Student: How does a helical minibinder grip a patch where greasy methionines sit among asparagines and positive charges, much of it on loops? The target is a YceI family protein from Weeksellaceae.

Target sequence: MKNTVILILLLIYSLVPAQENTVEILGKTNVNTFKCTNSNIAKPAGSFSSEARLPVLQLKVQDFDCRNKMMTNDFRKILNAEQHPHFTVRFIEFKKNANSYYSAIVEVKILNRKRFYTVSFFENKNMLTGNETVRFSDFGIVPPTKMGGTIVVKDHLELTMRLKNL

Starting binder, 80 residues: NPPKFSKKTLKAIGLYVYQLLVQAQENDADPEIIDKLEELLDFLDKKIKKYDDDDDDDDDDDDDEKIKKMLEYVMEKLQQ

Tutor: It has to cover the greasy parts while giving polar groups suitable partners. All structures and binding effects here are computed, not measured. Edited positions belong to the binder, and the residues they touch belong to the target. The starting design is the current lead until a mutant beats it.

Student: In binder helix 2, D45 forms a salt bridge with target K146, rests on M147 and hydrogen-bonds to its backbone. Is D45E predicted to improve on the current lead?

Tutor: No, it is roughly equal. Glutamate keeps those contacts and also leans on K146, so there seems to be room for a longer acid. D45 stays.

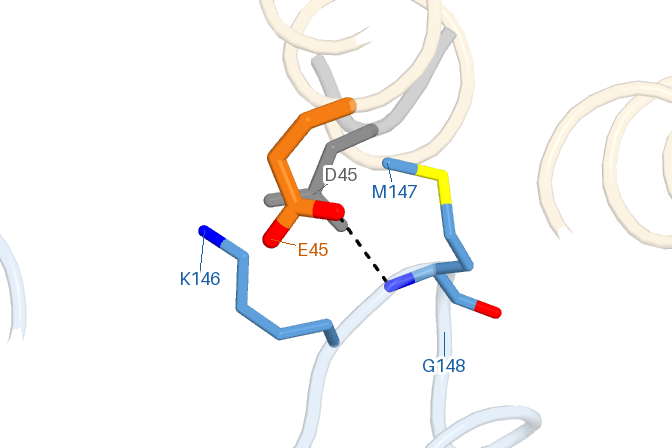
D45E beside target K146, M147 and G148, with the old side chain gray, the new one orange and target residues blue. Throughout, dashed lines are the polar contacts of just the one model drawn; the text goes by what most predictions agree on, which may be fewer bonds.

Student: In helix 1, Y18 lies against V31, N32, M70 and I151, hydrogen-bonding to N32, while L21 grazes N68. In helix 2, E38 touches N68 and K69, bonding to the latter's backbone. What is the expected effect of Y18Q/L21I/E38M?

Tutor: Much weaker binding, with no reliable placement on the target. Losing the well-surrounded ring is a plausible cause, but the three edits share the blame.

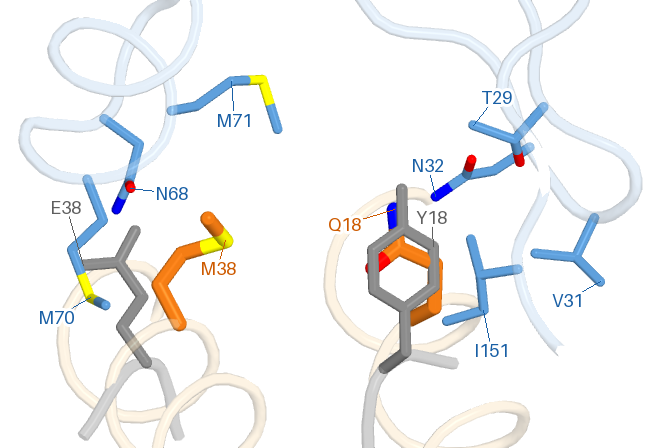
Y18Q and E38M with target V31, N32, N68, M70 and I151.

Student: Q25, in helix 1, touches N68 and hydrogen-bonds with R67. Which is predicted to bind more tightly, Q25K or the current lead?

Tutor: The current lead, by far. The mutant has no trustworthy pose. A positive lysine is probably unwelcome so close to the target's arginine.

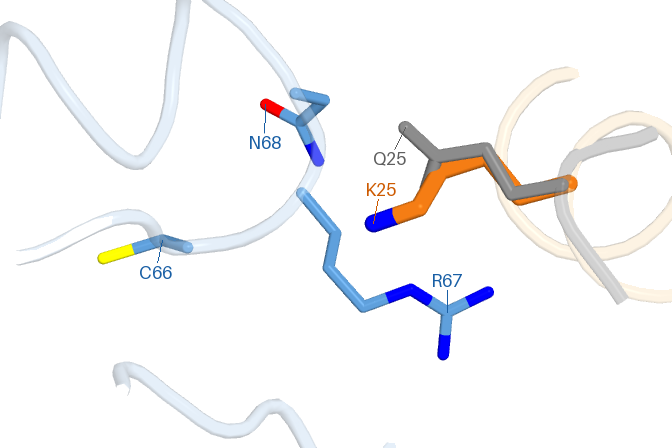
Q25K near target R67 and N68.

Student: L21 only brushes N68. Is L21Y a predicted improvement?

Tutor: Yes, and it becomes the current lead. Tyrosine lies against N68 and M70 and hydrogen-bonds to N68, so its reach and hydroxyl seem to suit this mixed surface. Binder E38 also gains contact with M70, while Y18 loses it and Q25 gives up its bonds to R67.

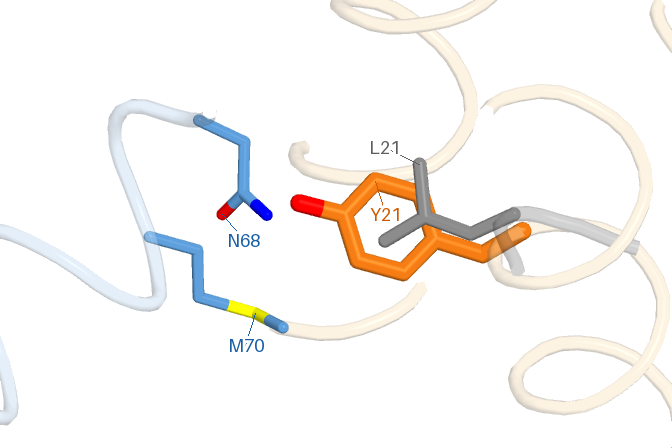
L21Y with target N68 and M70.

Student: Y18 now touches V31, N32 and I151. V22, a helical turn along, touches N32, and D45 holds M147. What should Y18T/V22S/D45F do to binding?

Tutor: It is expected to weaken it greatly, and no convincing complex emerges. Two side chains shrink and an acid becomes a bulky ring, so any of them could be responsible.

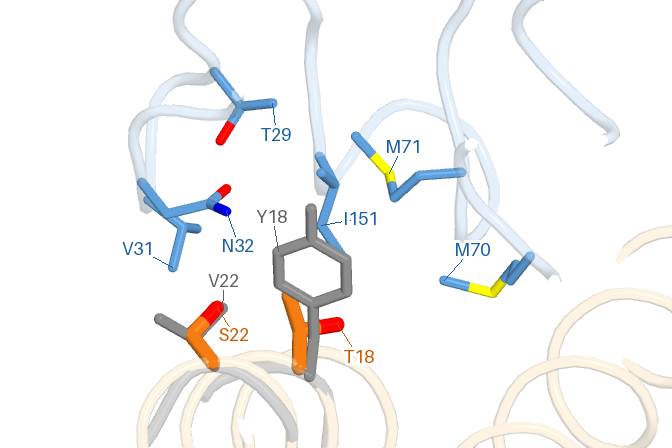
Y18T and V22S, laid onto the earlier design's pose, with target V31, N32, M70 and I151.

Student: D52, in helix 2, has no lasting target contact. Between D52Q and the current lead, which is the tighter predicted binder?

Tutor: Neither; they look equivalent. Glutamine just reaches G148, apparently too lightly to matter, and the edit is not kept.

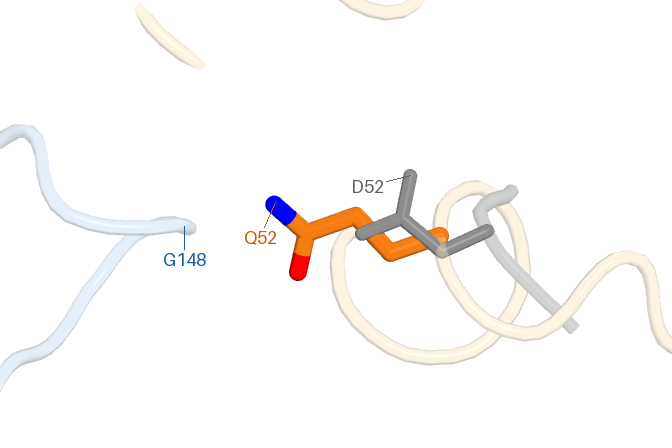
D52Q near target G148.

Student: In helix 1, K11 rests on G148 and bonds to its backbone, and L15 touches T150. In helix 2, L44 touches M147. Is K11G/L15K/L44Q predicted to be a step up?

Tutor: No, a large step backward. Yet contacts remain: G11's backbone bonds to T150, K15 touches V31 and T150, and Q44 meets M147. Replacing two leucines with polar residues may spoil the greasy contacts, and glycine may loosen the helix, but these effects cannot be separated.

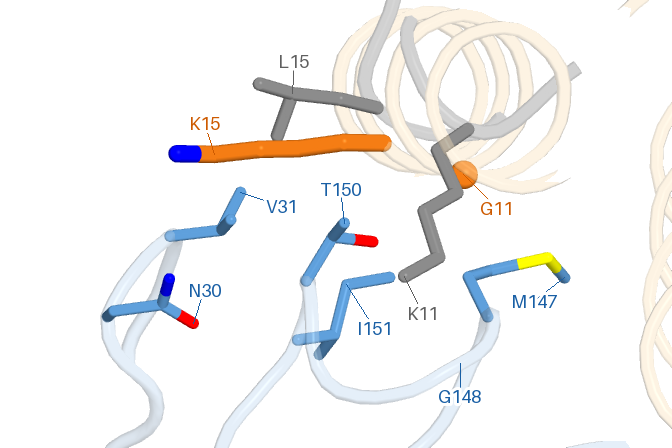
L15K and K11G with target V31, M147, G148, T150 and I151.

Student: With K11 on G148, L15 on T150 and Y18 among V31, N32 and I151, what is expected from K11N/L15N/Y18W?

Tutor: Weaker predicted binding. Tryptophan keeps the N32 hydrogen bond and adds M70, K146 and M147, N15 bonds to the backbone of T150, and N11 makes only glancing contact. However, binder Y21 loses its packing against N68 and M70, and D45, though bridging to K146, approaches the like-charged target D74. The larger ring may shift the binder, although it is not tested alone.

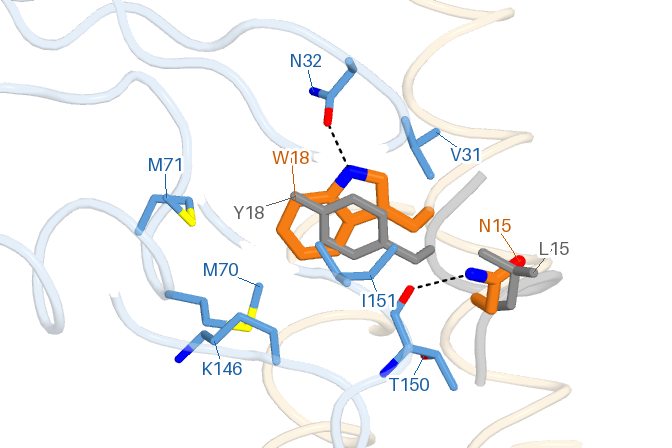
Y18W and L15N with target V31, N32, M70, K146, T150 and I151.

Student: K7, in helix 1, makes no regular contact. Which should bind more tightly, K7L or the current lead?

Tutor: They are predicted to be about level. Leucine also stays clear of the target, which probably explains it. K7 stays.

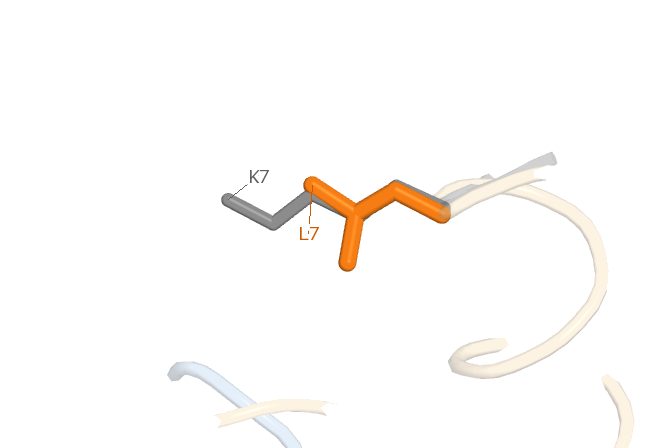
K7L, with no target residue close enough to draw.

Student: Y18 meets V31 and I151 and hydrogen-bonds to N32. Does Y18I improve predicted binding?

Tutor: No, it is a major setback, with no dependable pose. This edit stands alone, and it suggests that greasiness is not enough here. Isoleucine lacks tyrosine's reach, flat face and hydrogen-bonding group.

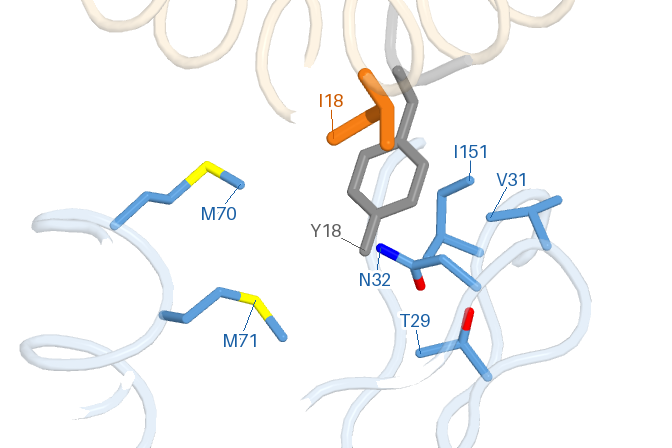
Y18I with target V31, N32, M70 and I151.

Student: D45 sits against M147 and bonds to its backbone. What effect is expected from D45H?

Tutor: A sharp loss of binding, and the binder's position becomes uncertain. Glutamate is tolerated, whereas both ring-bearing mutants fare badly. I infer that an acid fits best against this backbone, next to the positive K146.

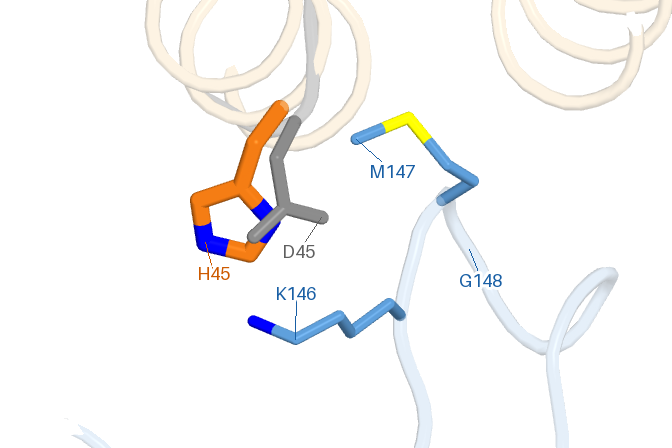
D45H beside target K146, M147 and G148.

Student: K11 touches G148 and bonds to its backbone. Does K11M or the current lead have the tighter predicted grip?

Tutor: Neither stands out, so K11 stays. Methionine lies against G148 and T150 without the hydrogen bond, while binder L15 loses T150 and Y18 regains M70. Lysine's charge seems dispensable.

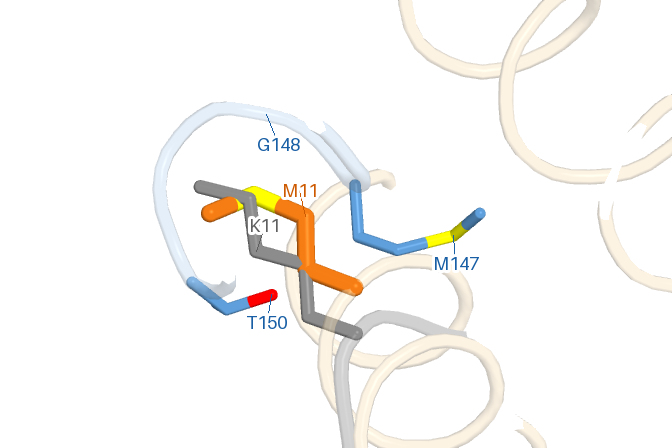
K11M with target M147, G148 and T150.

Student: V22 touches N32, Q25 now touches and hydrogen-bonds to N68, and L37 in helix 2 has no persistent contact. Is V22I/Q25N/L37M predicted to do better?

Tutor: Yes, and all three edits carry forward. I22 still touches N32, N25 touches N68 without the hydrogen bond, M37 stays off the target, and binder Y18 regains M70. The contacts don't clearly explain the gain, and no single edit can claim it.

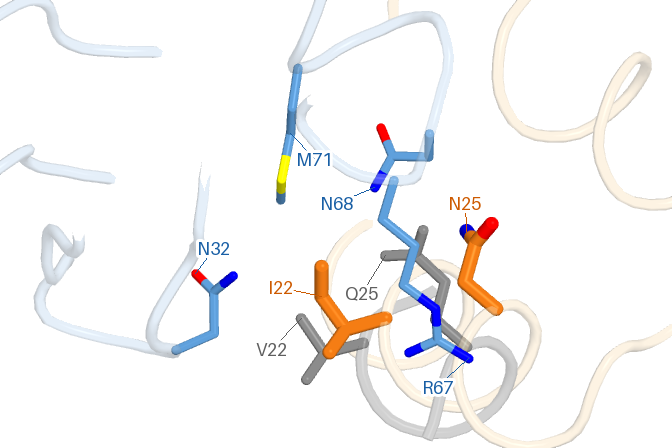
Q25N and V22I with target N32, R67, N68 and M71.

Student: K11 holds G148, I22 touches N32, and L44 touches M147. What is the expected effect of K11T/I22H/L44M?

Tutor: Binding is expected to fall steeply. T11 only skims M147 and T150, M44 keeps M147, and H22 touches N32 and M71. Binder L15 picks up I151, but Y18 loses its packing on N32. Histidine may crowd the tyrosine, though the other edits could contribute.

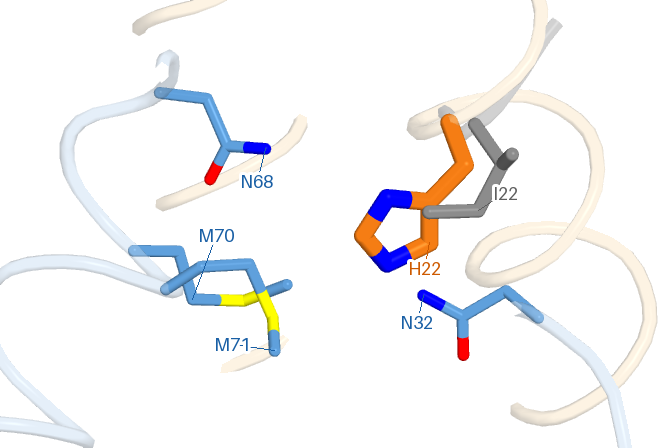
I22H with target N32, N68, M70 and M71.

Student: Y18 once more touches V31, N32, M70 and I151, with its bond to N32. How does Y18L compare with the current lead?

Tutor: The current lead is predicted to bind far more tightly, and the mutant finds no credible pose. Leucine fares like isoleucine, so the trouble probably lies in losing tyrosine's ring and hydroxyl, whatever the branching of the replacement.

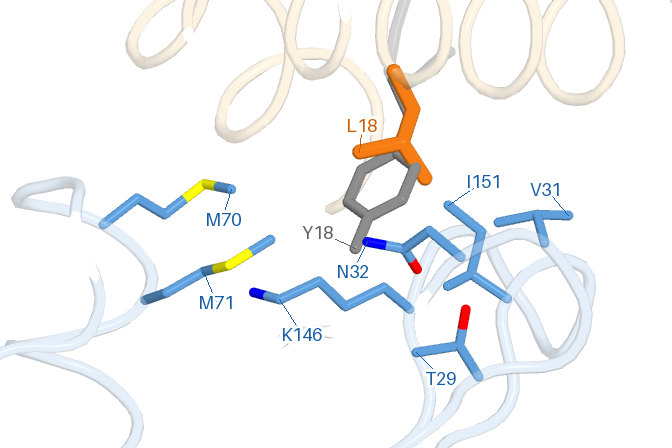
Y18L with target V31, N32, M70, K146 and I151.

Student: By now E38 only rests against M70. Would E38Y be a predicted improvement?

Tutor: Yes, and it becomes the current lead. The ring lies against K69 and M70, and the side chain hydrogen-bonds to N73. Binder Y21 moves its hydrogen bond from N68 to the backbone of M70. Tyrosine likely covers the methionine and the lysine's carbon chain better than an acid can, while still offering a polar tip.

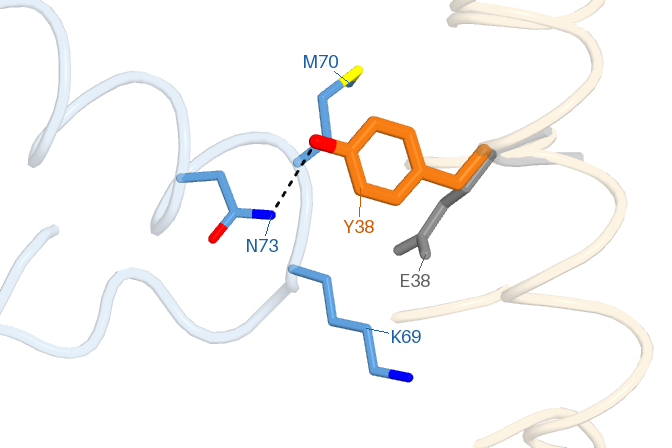
E38Y with target K69, M70 and N73.

Student: K11 still touches G148 and bonds to its backbone. What change in binding is expected from K11R?

Tutor: Essentially none, so it is not kept. Arginine bonds to T150 instead. Several long side chains seem interchangeable here, whereas the shorter ones appear only in poorer mutants that carry other edits.

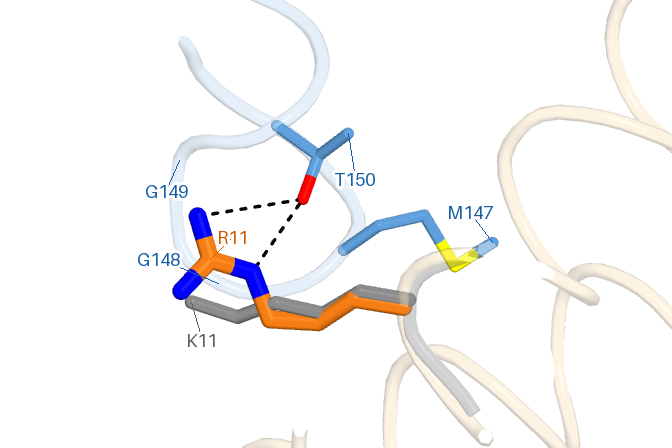
K11R with target M147, G148, G149 and T150.

Student: In helix 2, I33 and D52 have no stable target contacts, and D45 holds M147. Which is predicted to bind more tightly, I33V/D45E/D52Q or the current lead?

Tutor: They look equivalent, and the current lead stays. V33 remains off the target, E45 keeps the M147 contacts and adds K146, and Q52 bonds to the backbone of G148. Binder L41 loses M70, which may offset those additions.

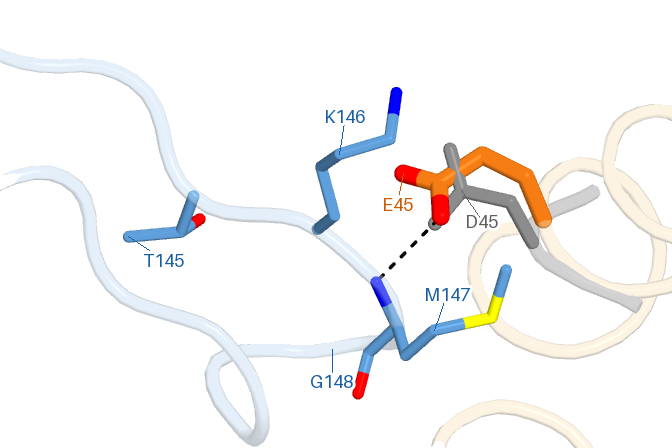
D45E with target T145, K146, M147 and G148.

Student: Which design is best overall?

Tutor: The one carrying L21Y/V22I/Q25N/L37M/E38Y. It is predicted to bind far better than the start, with a confidently modelled interface.

Final sequence: NPPKFSKKTLKAIGLYVYQLYIQANENDADPEIIDKMYELLDFLDKKIKKYDDDDDDDDDDDDDEKIKKMLEYVMEKLQQ

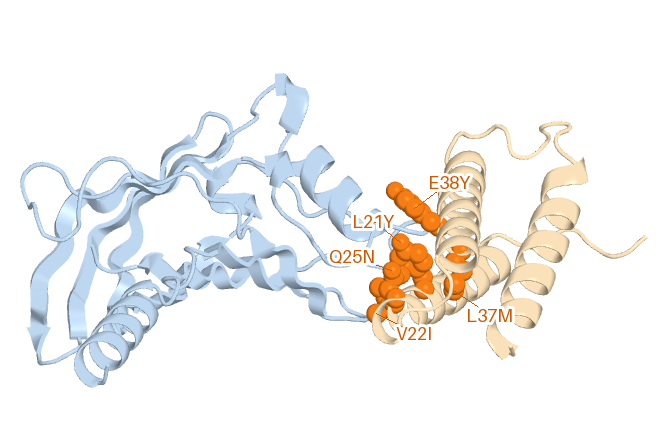
The final complex, with the target pale blue, the binder pale orange and side chains that differ from the start as orange spheres.

Student: So what does this target want from a binder?

Tutor: The predictions favor three tyrosines around target M70, each combining a broad ring with a hydrogen bond. Binder Y18 bonds to N32 and also reaches V31, M71, K146 and I151. Y21 covers N68 and bonds to M70's backbone, and Y38 covers K69 and bonds to N73.

At target M147, they favor an acid at binder position 45, either aspartate or glutamate, with nonpolar L41, L44 and I48 alongside. Binder L15 covers T150, and D35 pairs with K69. These supporting residues are never edited singly, so their importance is less certain. The same caution applies to the modest nonpolar residue at 22 and the neutral amide at 25. Position 11 accepts lysine, arginine or methionine, and the edits at 7 and 52 make little difference.

The predictions argue against aliphatic replacements for Y18, lysine at 25 near target R67, and a ring such as histidine at 45. They also warn against judging by added contacts alone, since several mutants make new ones with no gain in predicted binding.